Mutations in an antibody Fv modelled against primosomal protein N

The target is primosomal protein N from Bacteroidota, possibly a single domain of it: MKKFVDVIVPLPIANQYTYSLPQEMEEMVQIGCRVVVPFGKKKFYTAIVTNVHYAAPEGYETKDIAEVLDSSPVLLPKQYEFWQWLAEYYLCTLGDVYKAAIPSGMKLESETLVV

The starting Fv comprises heavy-chain (HC) and light-chain (LC) variable domains: VH: QVQLTESGPGLVAPSQSLSITCTVSGFSLTIYAVHWVRQPPGKGLEWLVVIYSNGDASYNSALKSRLSISKDNSKSQVFLKMNSLQTDDTAMYYCARFLQMGYWGQGTTLTVSS VL: DIELTQSPATLSVTPGDSVSLSCRASQSVDYYFHWYQQKSHESPRLLIKYEALRASGIPSRFSGSGSGTDFTLSINSVETEDFGMYFCQQKHGNIYTFGGGTKLEIK

Numbering is sequential along each chain, and residues without an HC or LC label belong to the target. All structures and binding outcomes here come from computation, not experiment.

In the starting model, the HC loops cover a helix bearing Gln23, Glu24, Met25 and Met28, which LC CDR3 also reaches. LC CDR1 and CDR2 lie against the strand residues Pro38, Phe44, Ala66 and Glu67. Each mutant is built on the working design, the best so far, which is initially the starting Fv.

Mutant 1. Provided LC tyrosine 31 to proline and LC asparagine 94 to lysine are present, the binder's hold is predicted to loosen sharply. The tyrosine lies against Pro38, Phe44 and Ala66 and hydrogen-bonds to the Asp64 backbone, while the asparagine bonds to Gln23. The mutant cannot be placed reliably, but proline may both uncover the patch and distort the loop.

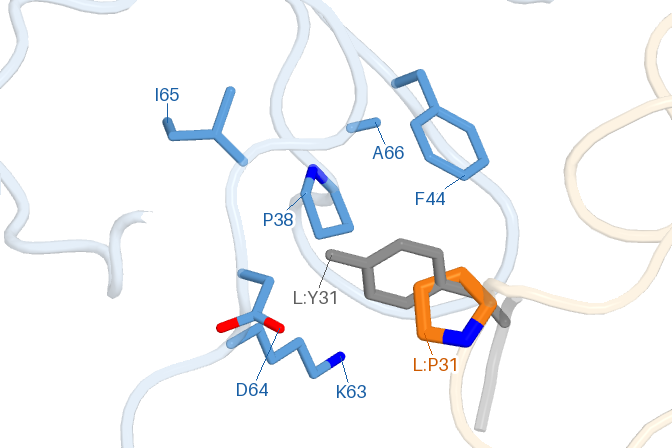
LC tyrosine 31 (gray) to proline (orange), with target residues including Pro38, Phe44 and Asp64 in blue. Only one of the repeated predictions is pictured each time, with dashes for its possible hydrogen bonds; the discussion ignores those that don't recur across predictions.

Mutant 2. Against the working design, HC tyrosine 52 to glutamate, HC leucine 99 to methionine, LC tyrosine 50 to aspartate and LC leucine 53 to aspartate are predicted to leave a far poorer binder. The original HC pair touches Glu24 and the LC pair Phe44. No dependable pose emerges; three new carboxylates plausibly suit neither that ring nor the acidic Glu24 and Glu67.

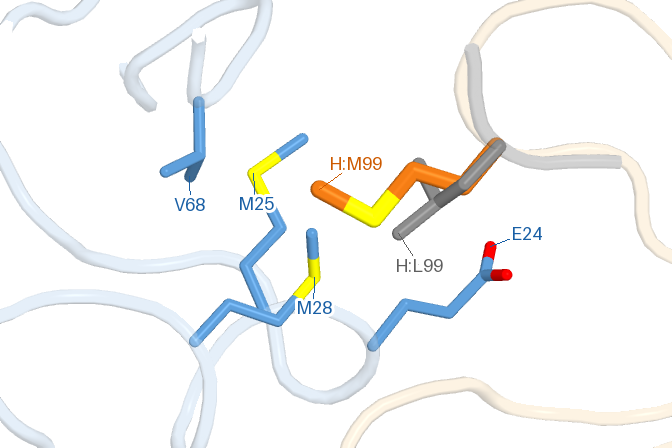
HC leucine 99 to methionine, laid onto the earlier pose, with Glu24, Met25 and Met28.

Mutant 3. Where HC tyrosine 52 to serine and HC glutamine 100 to methionine are made, predicted affinity falls steeply. The new contacts are uncertain. Serine is probably too small to replace a ring resting on Gln23 and Glu24, and methionine lacks an amide to bond to the Val68 backbone.

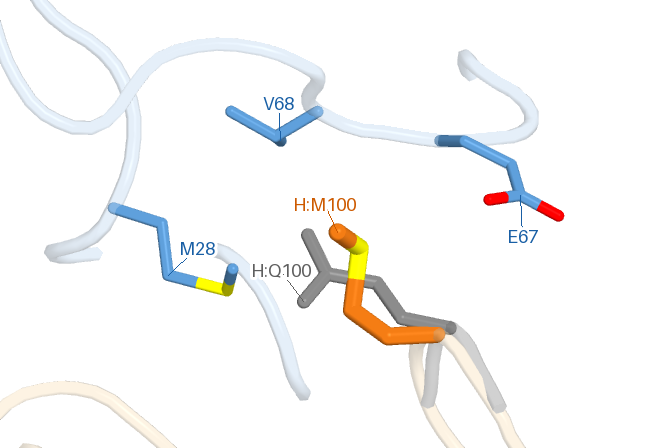
HC glutamine 100 to methionine, with Met28, Glu67 and Val68.

Mutant 4. Grafting HC tyrosine 52 to arginine and LC tyrosine 50 to phenylalanine onto the working design greatly loosens its modelled grip. The first mutation replaces the ring on Gln23 and Glu24 with a flexible cation. The second removes the hydroxyl from a residue bonded to the Ala66 backbone. Either could be responsible, and the binding mode is unresolved.

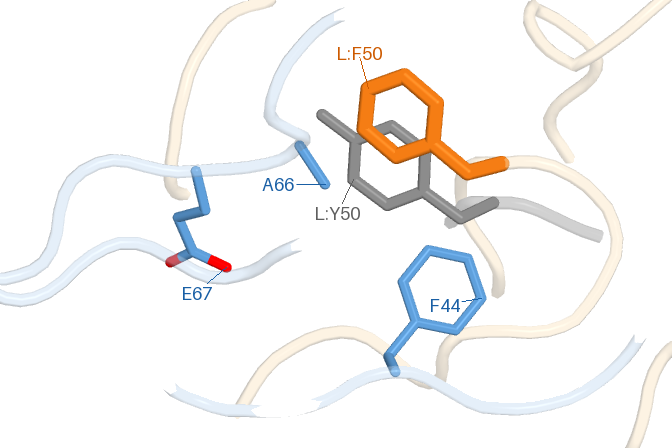
LC tyrosine 50 to phenylalanine, with Phe44, Ala66 and Glu67.

Mutant 5. Assuming the binder acquires HC serine 53 to glycine and LC leucine 53 to methionine, the complex is expected to be more stable. The HC position still only grazes Glu27 and the LC position still rests on Phe44, so the contacts do not explain the gain. Glycine may relax its loop, or flexible methionine may fit the ring better. Both mutations enter the working design.

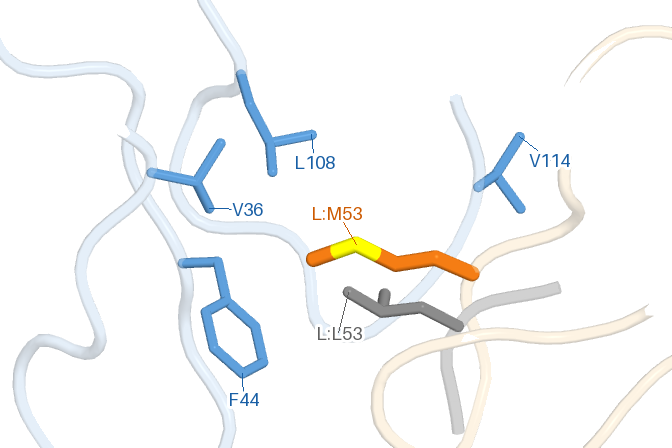
LC leucine 53 to methionine, with Val36, Phe44 and Leu108.

Mutant 6. Provided HC tyrosine 52 to aspartate and HC leucine 99 to isoleucine are present, the predicted hold weakens greatly. Both original residues sit on the helix, the leucine against Glu24, Met25 and Met28. No trustworthy pose results, but aspartate may repel Glu24, and β-branched isoleucine may fit the methionines differently.

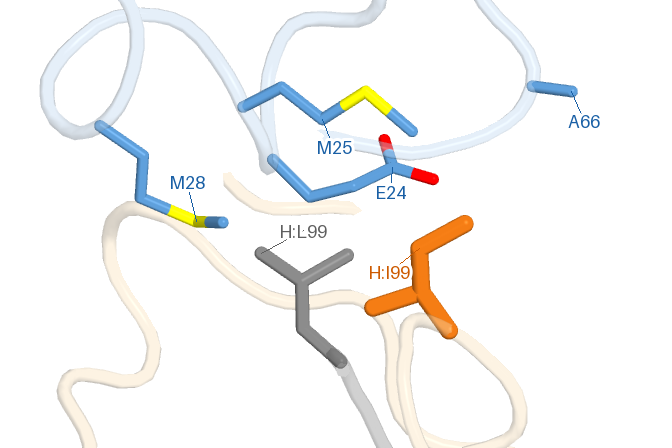
HC leucine 99 to isoleucine, with Glu24, Met25 and Met28.

Mutant 7. Against the working design, HC phenylalanine 98 to lysine, LC tyrosine 31 to valine, LC lysine 49 to histidine and LC tyrosine 50 to phenylalanine are predicted to give a much poorer binder. HC Phe98 only brushes Glu24, whereas the LC residues supply bonds to the Asp64 and Ala66 backbones and a salt bridge to Glu67. Their replacements seem unlikely to keep these, although the mutant's placement is uncertain.

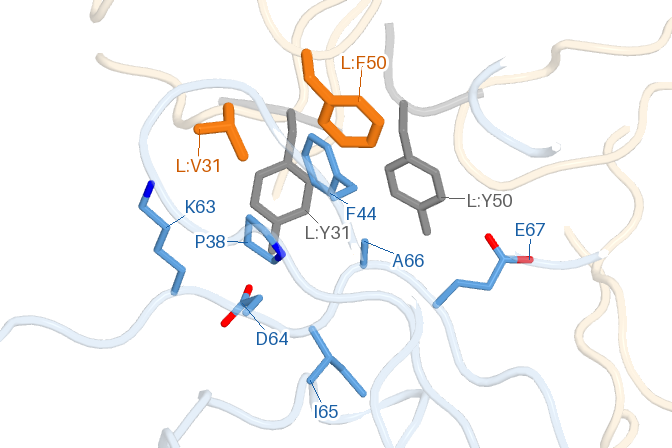
LC tyrosine 31 to valine and LC tyrosine 50 to phenylalanine, with Phe44, Asp64, Ala66 and Glu67.

Mutant 8. Where HC leucine 99 to asparagine and LC tyrosine 31 to histidine are made, computed affinity drops sharply. The model settles on no clear arrangement. Both replacements are more polar, which probably suits neither Met25 and Met28 nor Pro38 and Phe44.

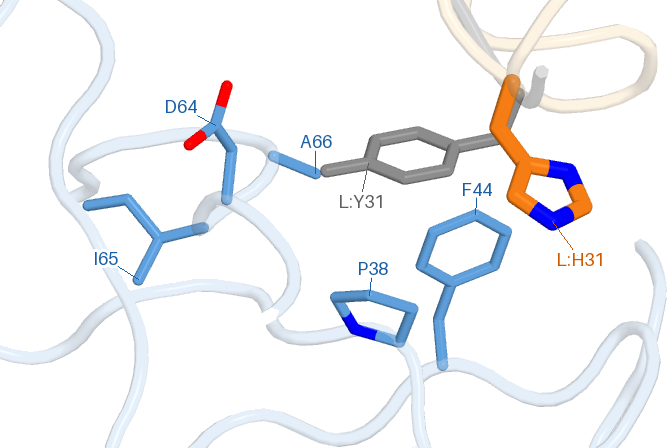
LC tyrosine 31 to histidine, laid onto the earlier pose, with Pro38, Phe44 and Ala66.

Mutant 9. Grafting HC isoleucine 31 to leucine, HC tyrosine 52 to arginine, HC asparagine 54 to glycine and HC leucine 99 to proline onto the working design severely weakens its predicted grip. All four face the helix, with HC Ile31 on Met28 and HC Asn54 just reaching Glu27. Without a reliable pose, their effects cannot be separated.

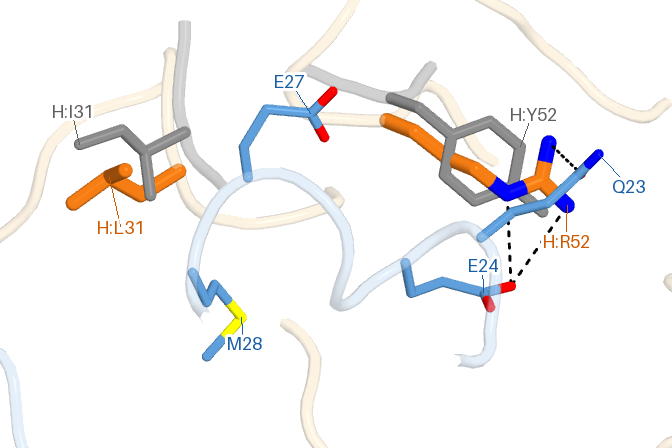
HC tyrosine 52 to arginine and HC isoleucine 31 to leucine, with Gln23, Glu24 and Met28.

Mutant 10. Assuming the binder acquires HC tyrosine 52 to histidine, HC phenylalanine 98 to leucine, HC leucine 99 to phenylalanine and LC tyrosine 31 to tryptophan, the modelled complex is far less stable. Three neighbours of Glu24 change together, and the ring facing Pro38 and Phe44 grows. Crowding is possible, but the new contacts are undetermined.

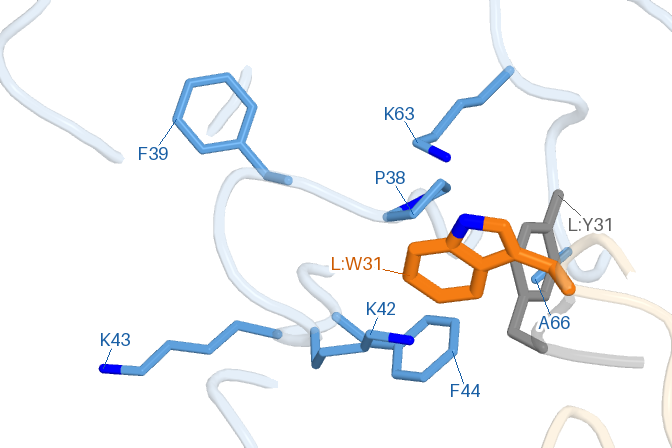
LC tyrosine 31 to tryptophan, with Pro38, Phe44 and Ala66.

Mutant 11. Provided HC leucine 99 to proline and LC glutamate 51 to isoleucine are present, the hold is expected to loosen. Proline gives up the leucine's packing on Glu24, Met25 and Met28. The bonds from HC His35 to Glu24 and HC Gln100 to Val68 also vanish, although LC Lys91 gains a salt bridge to Glu24. LC position 51 makes no lasting contact before or after, so proline is the likelier cause.

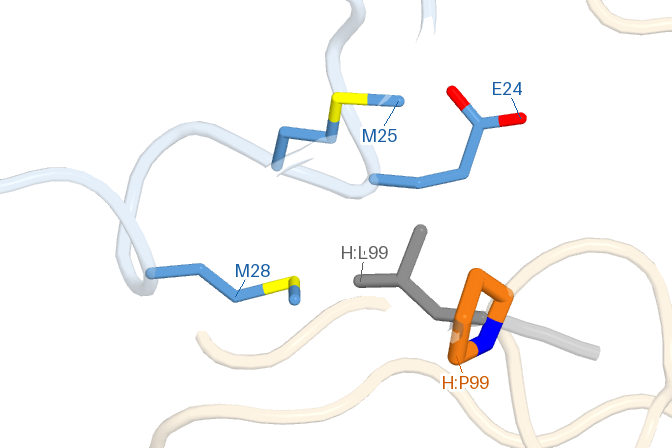
HC leucine 99 to proline, with Glu24, Met25 and Met28.

Mutant 12. Against the working design, HC leucine 99 to phenylalanine and LC tyrosine 31 to valine are predicted to leave a far weaker binder. No convincing pose is found. Phenylalanine may be too bulky beside Met25 and Met28, and valine too short to span Pro38, Phe44 and Ala66.

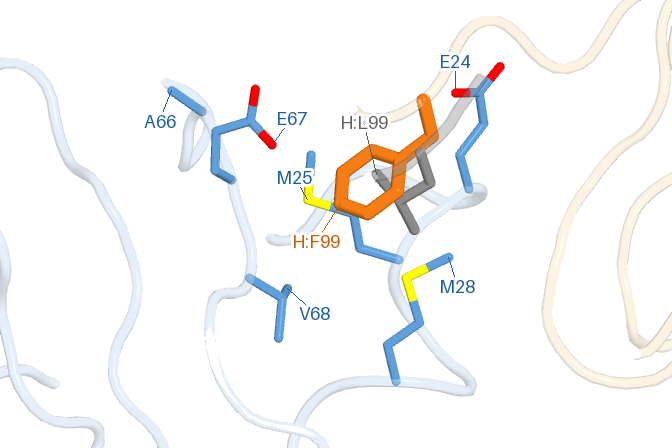
HC leucine 99 to phenylalanine, with Glu24, Met25 and Met28.

Mutant 13. Where HC asparagine 54 to serine, HC serine 58 to aspartate, LC tyrosine 31 to phenylalanine and LC alanine 52 to phenylalanine are made, predicted affinity climbs. LC Phe52 lies against Phe44 and Thr112, whereas alanine scarcely reaches Leu113. LC Phe31 keeps Pro38, Phe44 and Ala66 but loses the Asp64 bond, and HC Leu99 loses its packing on Glu24. HC Ser54 and HC Asp58 only skim Glu27 and Gln23, respectively. Added nonpolar burial around Phe44 is a plausible cause, though no mutation is isolated. All four are carried forward.

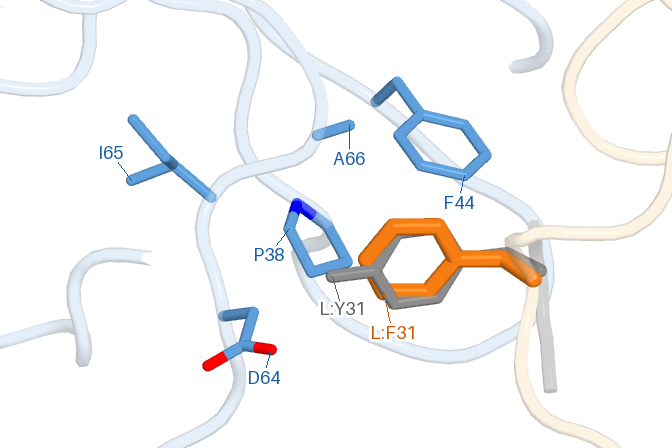
LC tyrosine 31 to phenylalanine, with Pro38, Phe44, Asp64 and Ala66.

Mutant 14. Grafting HC threonine 30 to leucine, HC alanine 33 to proline, HC tyrosine 52 to arginine and LC asparagine 94 to glycine onto the working design greatly loosens its computed grip. The HC positions keep their partners, and Glu24 gains salt bridges to HC Arg52 and LC Lys91 as well as packing from HC Leu99. However, the hydrogen bonds from HC His35 to Glu24 and LC Asn94 to Gln23 are lost. Extra charge pairing apparently cannot offset disturbing this polar network.

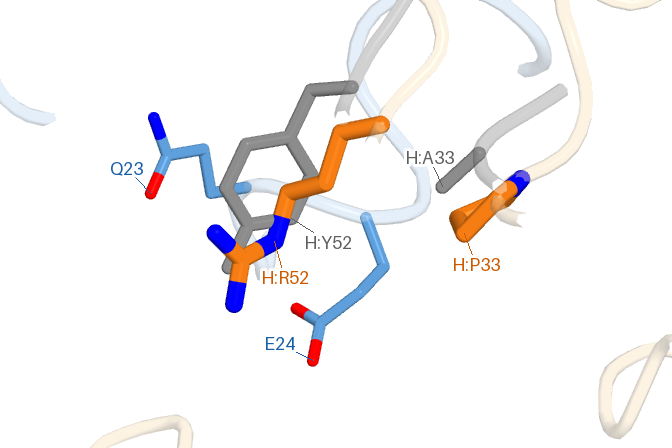
HC tyrosine 52 to arginine and HC alanine 33 to proline, with Gln23 and Glu24.

Mutant 15. Assuming the binder acquires LC phenylalanine 31 to isoleucine, LC tyrosine 32 to arginine, LC tyrosine 50 to phenylalanine and LC methionine 53 to isoleucine, the complex is predicted to be about as stable as before. Both isoleucines retain their predecessors' contacts around Phe44. LC Arg32 trades packing on Asp64 for a salt bridge and keeps the bond to the Ile65 backbone. LC Phe50 loses the Ala66 bond but reaches Phe44. Gains and losses may cancel, and the mutations are not retained.

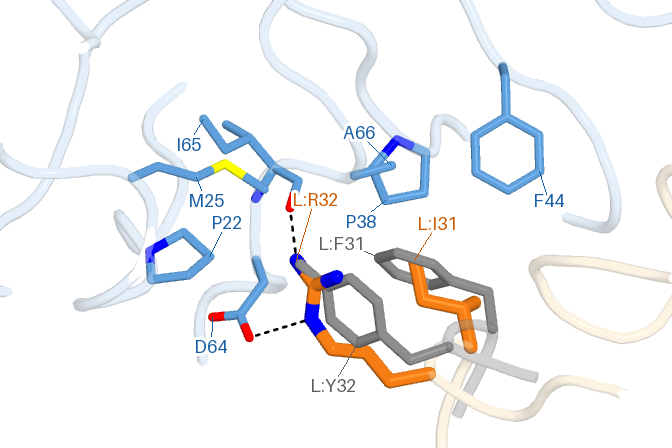
LC phenylalanine 31 to isoleucine and LC tyrosine 32 to arginine, with Pro38, Phe44, Asp64 and Ile65.

Mutant 16. Provided HC leucine 99 to isoleucine, HC glutamine 100 to leucine, LC phenylalanine 31 to leucine and LC phenylalanine 52 to leucine are present, the modelled hold loosens. HC Ile99 exchanges Met25 for Glu67, and HC Leu100 loses Met28 and the Val68 bond. LC Leu31 releases Pro38, while LC Leu52 leaves Phe44 and Thr112 for Leu113. New packing of HC Phe98 against the helix seems insufficient to compensate.

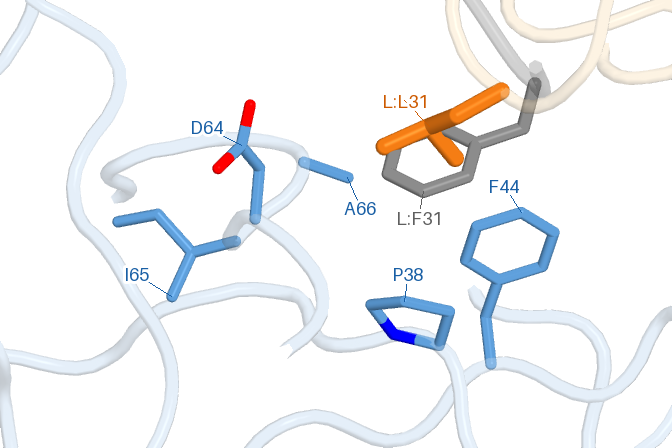
LC phenylalanine 31 to leucine, with Pro38, Phe44 and Ala66.

Mutant 17. Against the working design, LC phenylalanine 31 to methionine and LC tyrosine 32 to leucine are predicted to leave a much poorer binder. Methionine keeps Phe44 but loses Pro38 and Ala66. Leucine merely brushes Asp64 and Ala66, and the Ile65 backbone bond disappears. Mutant 15 changes both positions yet preserves the packing and the bond, suggesting that these interactions matter more than aromaticity.

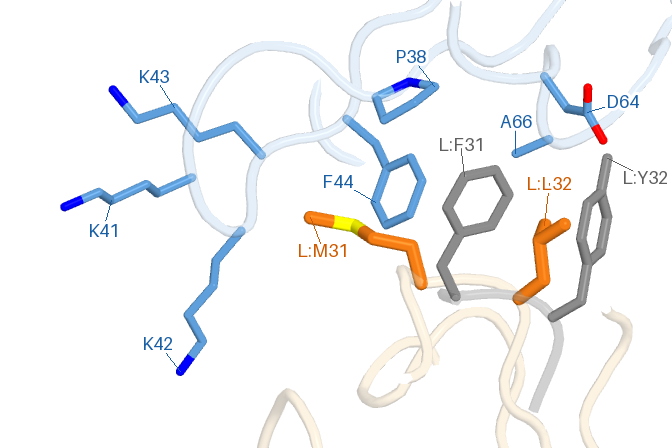
LC phenylalanine 31 to methionine and LC tyrosine 32 to leucine, with Pro38, Phe44, Asp64 and Ala66.

Mutant 18. Where HC aspartate 58 to asparagine and LC glutamate 51 to glycine are made, predicted affinity is roughly preserved. HC position 58 stays at the fringe of Gln23. Glycine removes the salt bridge that LC Glu51 makes with Lys42 in the working design, and LC Asn94 loses its bond to Gln23. A new bond from LC Tyr50 to Glu67 may compensate. Neither mutation is retained.

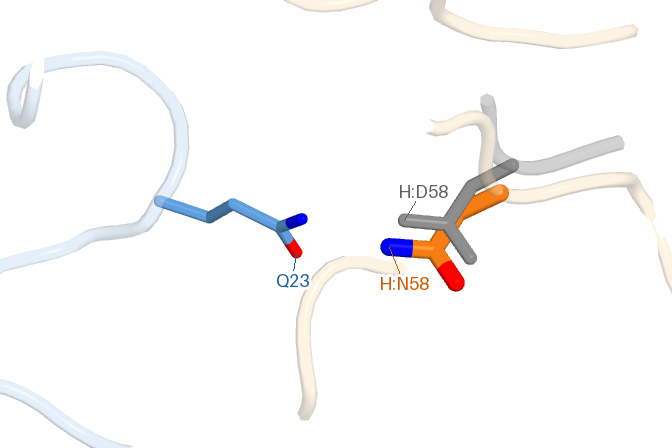
HC aspartate 58 to asparagine, with Gln23.

The best design overall is mutant 13, which includes the mutations of mutant 5: VH: QVQLTESGPGLVAPSQSLSITCTVSGFSLTIYAVHWVRQPPGKGLEWLVVIYGSGDADYNSALKSRLSISKDNSKSQVFLKMNSLQTDDTAMYYCARFLQMGYWGQGTTLTVSS VL: DIELTQSPATLSVTPGDSVSLSCRASQSVDFYFHWYQQKSHESPRLLIKYEFMRASGIPSRFSGSGSGTDFTLSINSVETEDFGMYFCQQKHGNIYTFGGGTKLEIK

It differs from the start at HC Gly53, HC Ser54, HC Asp58, LC Phe31, LC Phe52 and LC Met53. It is predicted to bind far better than the starting Fv, with moderate confidence in the modelled interface.

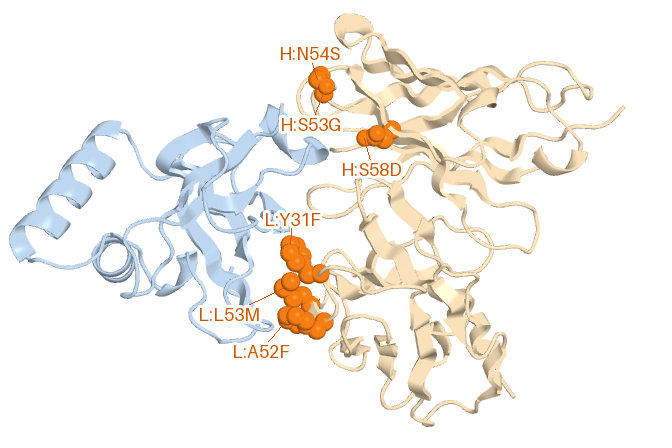
The final complex, with the target pale blue, the binder pale orange and side chains that differ from the start as orange spheres.

On the target's strands, the predictions favor broad nonpolar cover of Pro38, Phe44 and Ala66. Phenylalanines at LC positions 31 and 52 and methionine at LC position 53 provide it, and isoleucine is tolerated at LC positions 31 and 53 in one combination. LC position 32 appears to need a hydrogen-bonding side chain, tyrosine or arginine, that reaches the Ile65 backbone. LC Tyr50 and LC Lys49 complete this face at Ala66 and Glu67.

Around the helix, the predictions favor keeping HC Tyr52 on Gln23 and Glu24, HC Leu99 on the two methionines, HC His35 and LC Tyr96 bonded to Glu24, and HC Gln100 bonded to the nearby Val68 backbone. Every mutant replacing HC Tyr52 or HC Leu99 fares worse, although always alongside other mutations. The predictions likewise discourage short or more polar side chains on the nonpolar patches, proline in the contact loops, and trading the hydrogen bonds at Gln23 and Glu24 for salt bridges.